Design review: a minibinder against Burkholderia OrgA/MxiK

The starting design was an 81-residue minibinder that laid its first two helices, and the loop between them, against the Burkholderia type III secretion apparatus protein OrgA/MxiK.

Target sequence: MTRQALMAVMYGPISYAHDDYRTIGELDLTRLPACLANQQLILHHRLTTGIDPAWLEVPALRRCIDRWSILPRACFLLGARRQRAKLIEMGRYARLDTGAQRFLCAPLAASLAVRGPHESSDVAPVLAGLNMLAPLLARLPGALRQRLPLLFPHADRTDIACALNSTSGMYAGRALALLRAVDHDEFLTTNTPPIG

Starting design: QDSFEAEYLAKNLKQLEKEIGNLTPKEIKLFFKSLLRRWKENIPNNPDVSEKTKAKLKRKLRRARKKARRRTGDSDLEFFD

This is the structural model for those sequences.
Amino acid sequence: MTRQALMAVMYGPISYAHDDYRTIGELDLTRLPACLANQQLILHHRLTTGIDPAWLEVPALRRCIDRWSILPRACFLLGARRQRAKLIEMGRYARLDTGAQRFLCAPLAASLAVRGPHESSDVAPVLAGLNMLAPLLARLPGALRQRLPLLFPHADRTDIACALNSTSGMYAGRALALLRAVDHDEFLTTNTPPIG
Amino acid sequence: QDSFEAEYLAKNLKQLEKEIGNLTPKEIKLFFKSLLRRWKENIPNNPDVSEKTKAKLKRKLRRARKKARRRTGDSDLEFFD
């Protein structure tokens, strides 16, 4: 059902937008019908709305489109795993939700293994994970890339842009494999009701 | 199958019709103006939208304008052409 998912991503940003984006000036988008809220987001953020049907023929794009709403969780899980040694040392592992604890302990192919924690020591897990997925995400069509910041807190928008602009596409296959590795209900589930 | 833009606009016009009784006059004006802007930007010159579909959407938008004018009392709501 990738066509329906693509329409939801392109035309339905209220369904995945971070809470920071749910107010425009004095207008509370959460009180509007979804289609009006979506129109306000598209206009305010100048989101491109043109869809190229060929996007549906690219497997990597299809996965990103189908799993769009889990991208922030995926970034968090990947980043937390990259920082695993630091989190354990600082006593923060026990405070992770159950899905995150499971992912940090799950086997991961050696080709995907994070080599060391030094790059991630001062960076929030979500951003660390975003940098790991950036080789894939930077290859998204421009219209989809425009929508990526809406998934994350407004404060992160500059860091997201930097990650996407500074990456090499050489590692897009690894990023796709990492996204697939985290994309399991046992890791994605938090104390919030599961995704339908 | 028509373009993604035409399909989305049709869904929005149907939703406005369903929700119009639950919206304030300001919200109705905002909704209609947003839909009219989207029509103007994406439909008349779009080669992926049939002339039949363009006419259908224009009729729906005209009907939506009539309902919006009744509910808001704003006789000056913008009209396309």
């Amino acid at each position: 059902m990738t066509r329906q998912a693509l329409m939801a991503v392109m035309y339905g940003p209220i369904s995945y937008a971070h809470d920071d984006y749910r107010t425009i000036g004095e207008l509370d988008l959460t009180r509007l019908p979804a289609c009006l809220a979506n129109q306000q987001l598209i206009l305010h953020h100048r989101l491109t709305t043109g869809i190229d049907p060929a996007w549906l023929e690219v497997p990597a794009l299809r996965r990103c489109i189908d799993r769009w709403s889990i991208l922030p969780r995926a970034c968090f899980l990947l980043g937390a795993r990259r920082q695993r040694a630091k989190l354990i040392e600082m006593g923060r592992y026990a405070r992770l939700d159950t899905g995150a604890q499971r992912f940090l302990c799950a086997p991961l192919a050696a080709s995907l293994a994070v080599r060391g924690p030094h790059e991630s020591s001062d960076v929030a897990p979500v951003l660390a994970g975003l940098n790991m997925l950036a080789p894939l995400l930077a290859r998204l069509p421009g219209a989809l890339r425009q929508r990526l910041p809406l998934l994350f807190p407004h404060a992160d928008r500059t860091d997201i842009a930097c990650a996407l602009n500074s990456t090499s596409g050489m590692y897009a296959g690894r990023a796709l494999a990492l996204l697939r590795a985290v994309d399991h209900d046992e890791f994605l589930t938090t104390n919030t009701p599961p995704i339908g | 199958q028509d373009s993604f833009e035409a399909e989305y606009l049709a869904k929005n016009l149907k939703q406005l019709e369903k929700e119009i009784g639950n919206l304030t006059p300001k919200e109705i004006k905002l909704f209609f103006k947003s839909l009219l802007r989207r029509w103007k930007e994406n439909i008349p010159n779009n080669p992926d939208v049939s002339e039949k579909t363009k006419a259908k959407l224009k009729r729906k938008l005209r009907r939506a304008r009539k309902k919006a004018r009744r509910r808001t009392g704003d006789s000056d709501l913008e009209f396309f052409d």

On the binder's first helix, Phe4 sat among target Arg3, Met7, Tyr11 and Ile51, Glu7 formed a salt bridge with target Arg3, and Tyr8 lay against target Tyr11. On the second, Leu30 met target Leu27 and Gln40, Phe31 covered target Cys35 and Leu36, and Ser34 hydrogen-bonded to target Gln40.

All structures and binding effects here came from a prediction model, so they are plausible estimates rather than measurements. Each round mutated the baseline, meaning the best design up to that point, and was compared with it. Residues belong to the binder unless marked as the target's.

1. E5S was predicted to be neutral, and the baseline stood. Glu5, on the first helix, had hydrogen-bonded to target Thr49, whereas the shorter serine only grazed target Tyr11 and Thr49. That bond appeared dispensable in this setting.

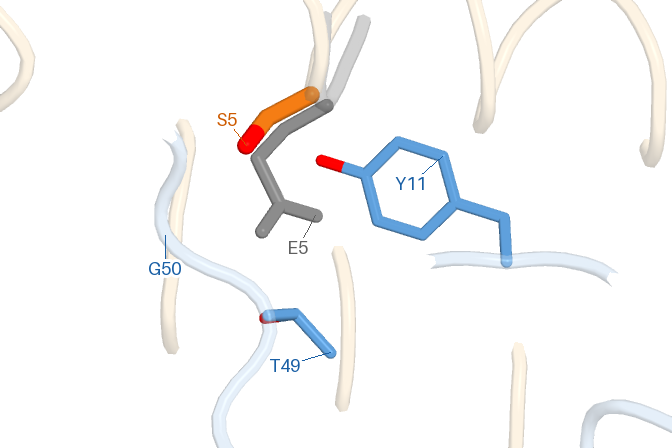
E5S beside target Tyr11, Thr49 and Gly50, with the old side chain in gray, the new one in orange and target residues in blue. Dashes in these pictures mark polar contacts in a single prediction; some don't hold up in repeat predictions, and the text doesn't count them.

2. With N42D the modelled interaction got stronger, and the mutation was carried forward. Asn42, on the second helix, had scarcely reached target Thr49, but aspartate hydrogen-bonded to it, as suits a carboxylate near a threonine. Glu5 also gained a bond to the backbone of target Ile51, and Phe4 traded target Tyr11 for Leu6. The benefit may have come from a better fit along this target loop as a whole.

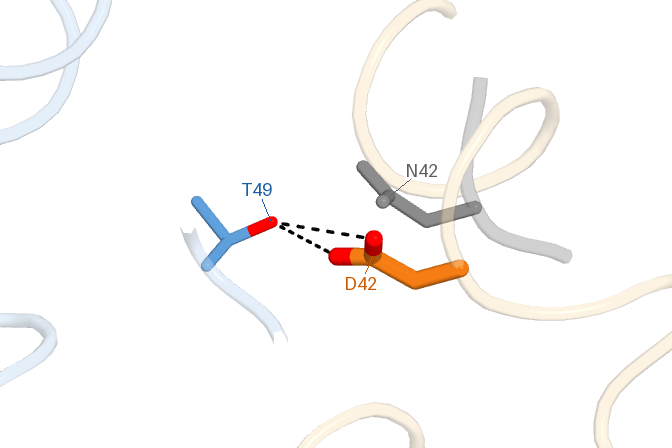
N42D next to target Thr49.

3. F4Q+F31E+D48I was predicted to be strongly deleterious and was dropped. Phe4 had nestled among target Arg3, Leu6, Met7, Ile51 and Pro53, Phe31 had rested on target Cys35, Leu36 and Gln39, and the loop residue Asp48 had brushed target Pro53. The mutant could not be placed reliably on the target. Putting polar groups against two largely nonpolar patches was a likely cause, though no mutation was tested alone.

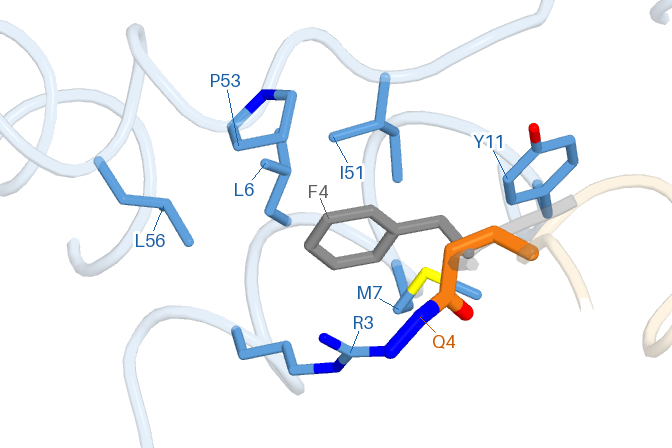
F4Q with target Arg3, Leu6, Met7, Tyr11, Ile51 and Pro53.

4. The E7F mutant was predicted to bind far more weakly, so Glu7 stayed. The glutamate had paired with target Arg3 and touched target Met7, while the phenylalanine version yielded no trustworthy binding arrangement. Either the lost charge or the added aromatic bulk could have been responsible.

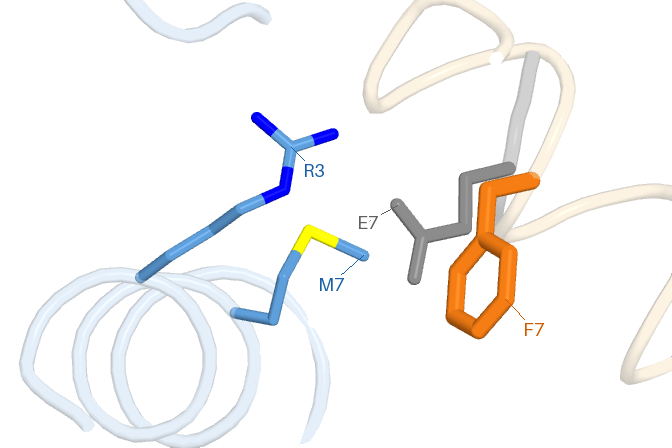
E7F near target Arg3 and Met7.

5. Y8Q made the modelled interaction much stronger and entered the baseline. Tyr8 had leaned on target Tyr11. Glutamine kept that contact and also reached target Met7, while Glu5 settled against target Gly50. A slimmer, more flexible side chain may have let the first helix seat better, although these modest contact changes did not fully explain so large a gain.

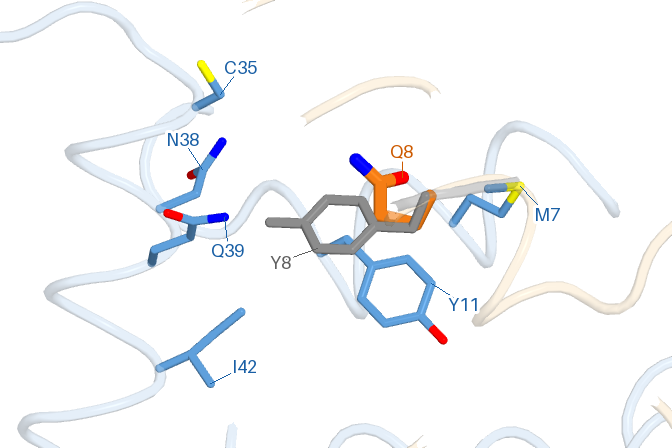
Y8Q with target Met7, Tyr11, Cys35, Asn38, Gln39 and Ile42.

6. F31L was predicted to be highly deleterious and was not kept. Phenylalanine had covered target Cys35 and Leu36, but leucine met target Leu32, Leu36 and Gln40, and the binder shifted. Phe4 lost target Arg3, Ile51 and Pro53 while gaining Tyr11, and Glu5 found new hydrogen bonds. Hydrophobicity alone seemed insufficient at position 31, where the broad ring probably helped hold the binder in register.

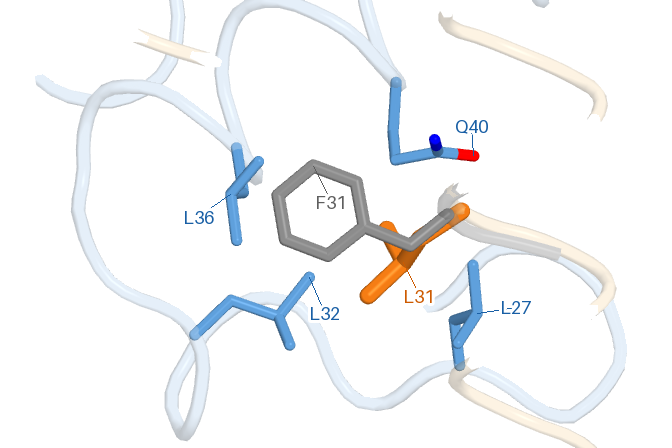
F31L with target Leu27, Leu32, Leu36 and Gln40, the old binder laid onto the new pose.

7. For F4R+E19W+F31I the modelled interaction got weaker, leaving the baseline unchanged. The binder adopted a different pose, with Arg4 leaving the phenylalanine's patch to bond to the backbone of target Thr49. Trp19 spread over target Pro33, Cys35 and Leu36, where Glu19 had met only the proline, and Ile31 moved to target Leu27, Leu32 and Gln40. The new contacts apparently did not make up for those of the phenylalanines, but individual effects could not be separated.

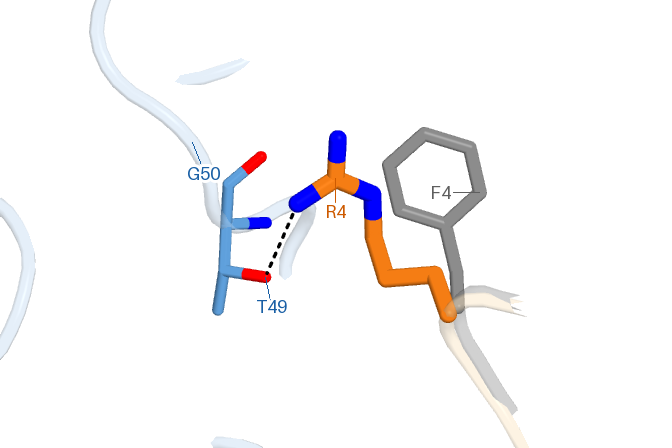
F4R with target Thr49 and Gly50, the old binder superimposed on the new pose.

8. With L23Y the design was predicted to bind more weakly, and leucine was retained. Both side chains touched target Pro33 from the loop between the helices, but in the mutant Glu19 lost its own contact with that proline. The larger tyrosine may have crowded its neighbor away.

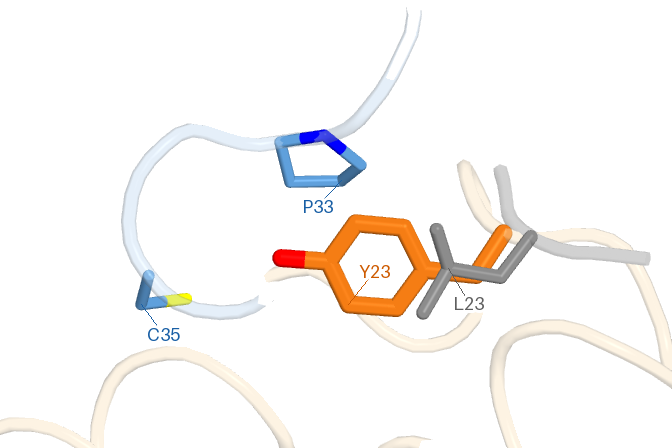
L23Y beside target Pro33 and Cys35.

9. K14E left the modelled interaction about the same and was not adopted. Neither residue made steady contact with the target from this first-helix position, which probably explained why reversing the charge mattered so little.

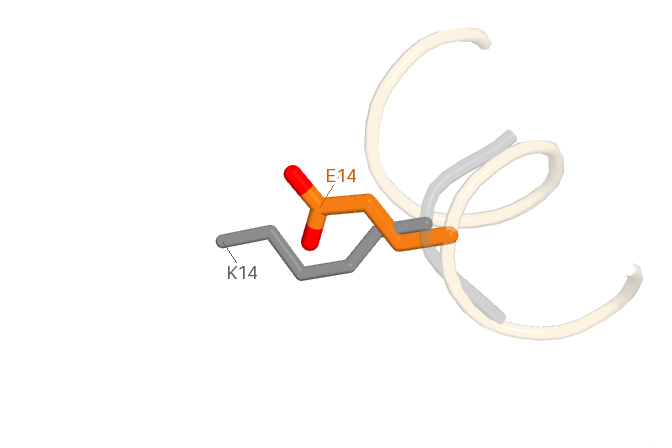
K14E, with no target residue close enough to draw.

10. Q1S was predicted to be neutral, so the baseline held. Gln1 had touched target Arg3 in the starting design, but by now it had no lasting contact, and serine made none either.

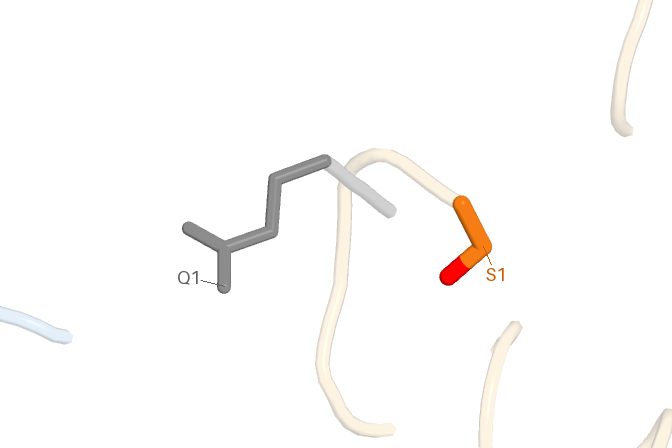
Q1S, with the old binder laid onto the new pose and no target residue near enough to show.

11. The D42T mutant was predicted to bind about as tightly as the baseline, which kept Asp42. Threonine gave up the hydrogen bond to target Thr49 and only skimmed it. Meanwhile Glu5 left target Gly50 and Ile51 to bond with that same threonine, possibly compensating for the loss.

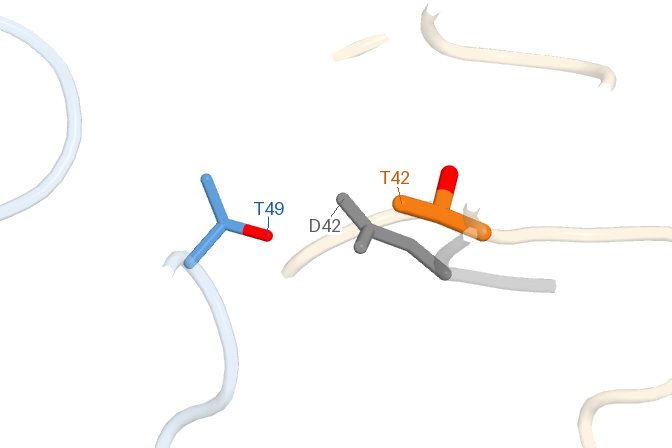
D42T next to target Thr49.

12. E27I+F32Y+E41R, all on the second helix, was predicted to be beneficial and became the baseline. Arg41 hydrogen-bonded to the backbone of target Leu47, where Glu41 had made no steady contact. Ile27 touched target Leu32 and Leu36 more lightly than Glu27 had, and position 32 stayed out of the interface. Elsewhere, Glu5 switched its bond from target Ile51 to Thr49, Phe4 exchanged target Pro53 for Tyr11, and Gln8 lost target Met7. Arginine's long reach to a backbone carbonyl was a plausible contributor, but the credit belonged to the set.

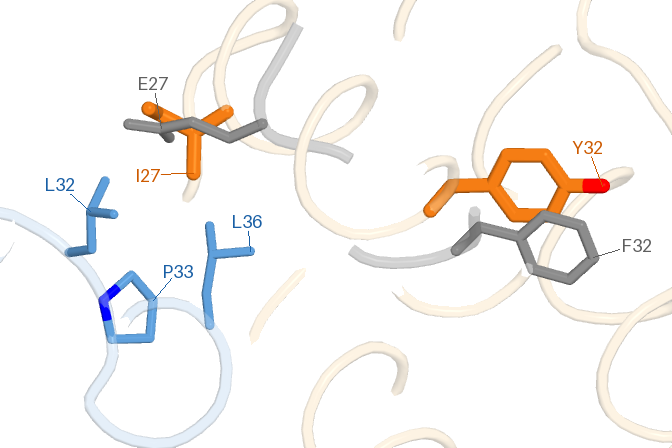
E27I and F32Y with target Leu32, Pro33 and Leu36.

13. L35A+R38Y+R41K weakened the modelled interaction and was discarded. Arg38 had stretched along target Gln39, Ile42 and Leu43, whereas tyrosine met target Gln39 and Thr49, leaving the aliphatic pair. Lys41 preserved the bond to target Leu47, and position 35 remained marginal. Glu5 moved its bond back to target Ile51, and the Asp2 backbone gained one to target Arg3. Lost coverage of the target helix may have mattered, though R38Y was not isolated.

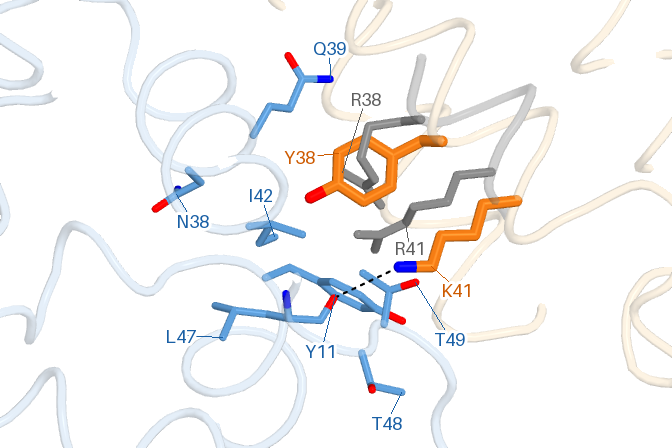
R38Y and R41K with target Tyr11, Gln39, Ile42, Leu47 and Thr49.

14. E5Q+Q8I+R37M was predicted to be neutral and was not carried forward. Each replacement kept its predecessor's partners: Gln5 had target Thr49 and Gly50, Ile8 had target Tyr11, and Met37 had target Leu43. Asn12 gained contact with target Cys35, while Ser34 lost its bond to target Gln40. Charge therefore seemed inessential at positions 5 and 37.

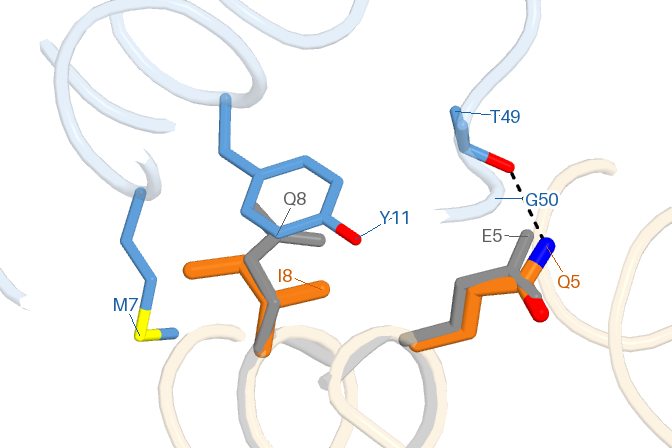
E5Q and Q8I with target Met7, Tyr11, Thr49 and Gly50.

15. The S34W+R41V+D42M design was predicted to bind much more weakly and was set aside. The original residues had hydrogen-bonded to target Gln40, Leu47 and Thr49, respectively, and all those bonds vanished. Bulky Trp34 lay against target Cys35 and Gln39 instead, Val41 and Met42 found no steady partner, and Glu5 lost its hold on the target loop. Stripping these polar links together probably cost more than the new packing returned.

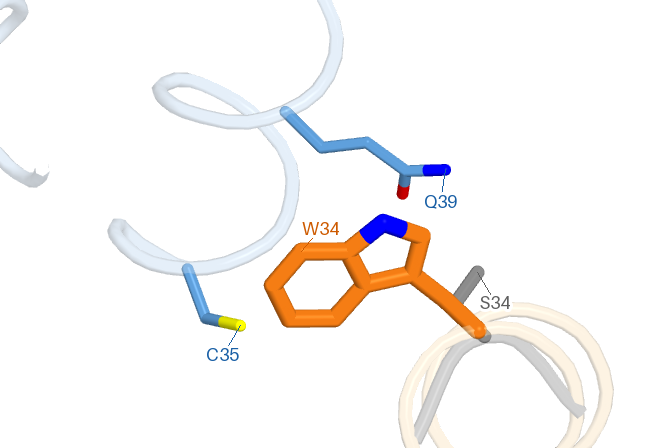
S34W with target Cys35 and Gln39, the old binder overlaid on the new pose.

16. Q15K brought no appreciable change in the modelled interaction, so Gln15 remained. Both long side chains rested against target Cys35 from the first helix, suggesting that the end group mattered little. A new bond from the Glu5 backbone to target Tyr11 gave no evident advantage.

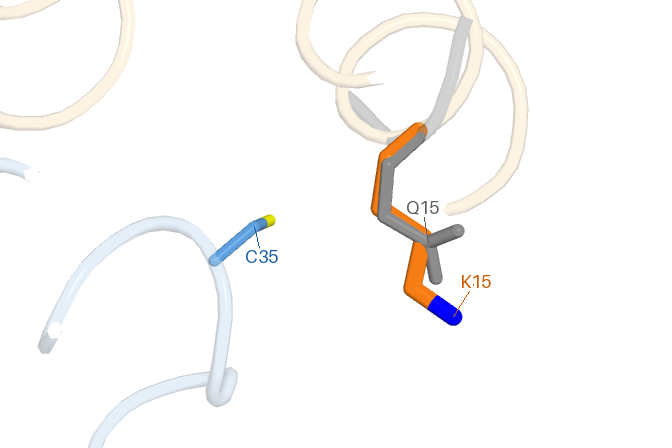
Q15K beside target Cys35.

17. E7D was predicted to be neutral, and the baseline was kept. The shorter aspartate lost the salt bridge to target Arg3 and had no steady contact. The bridge thus appeared dispensable, and the E7F result more likely reflected aromatic bulk or the loss of a polar, acidic surface.

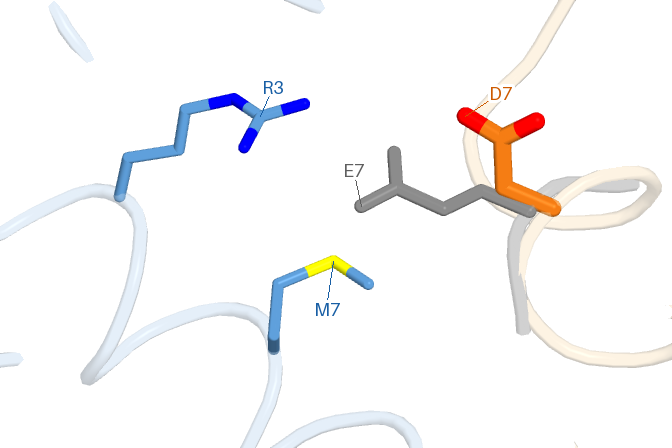
E7D near target Arg3 and Met7.

The best design overall came from round 12 and carried Y8Q+E27I+F32Y+E41R+N42D. It was predicted to bind far more tightly than the start, with a confidently modelled interface.

Final design: QDSFEAEQLAKNLKQLEKEIGNLTPKIIKLFYKSLLRRWKRDIPNNPDVSEKTKAKLKRKLRRARKKARRRTGDSDLEFFD

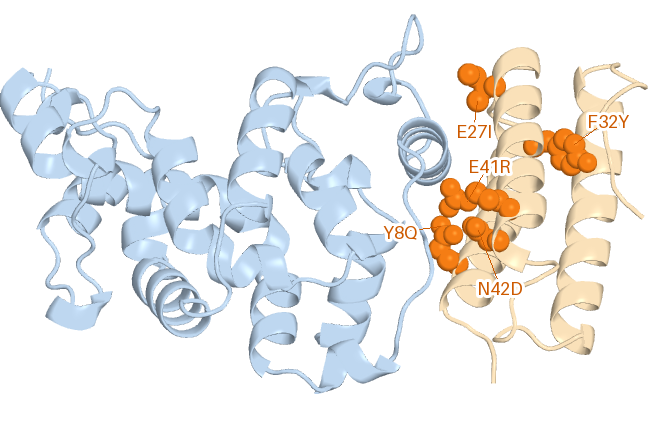
The final complex, with the target in pale blue, the binder in pale orange and side chains that differ from the start as orange spheres.

The predictions favored a binder anchored by Phe4 among target Arg3, Met7, Tyr11 and Ile51, and by Phe31 on target Cys35 and Leu36. The evidence was firmest for Phe31, since Phe4 was only changed in combination. Position 8 preferred something slimmer than tyrosine, with glutamine best supported and isoleucine tolerated in a combined mutant. Leucine suited position 23 beside target Pro33, and either acidic residue served at position 7.

Along the second helix, the favored design kept Leu30 and the long Arg38 against the target, with hydrogen bonds from small Ser34 to target Gln40, from Arg41 to the target Leu47 backbone, and from Asp42 to target Thr49. Threonine also served at 42, and positions 1, 5, 14, 15 and 37 tolerated the substitutions tried. The predictions argued against aromatic residues at 7 or 23 and leucine at 31 and, from combined mutations only, against making the anchors polar or replacing the second helix's hydrogen-bonding residues with hydrophobic ones.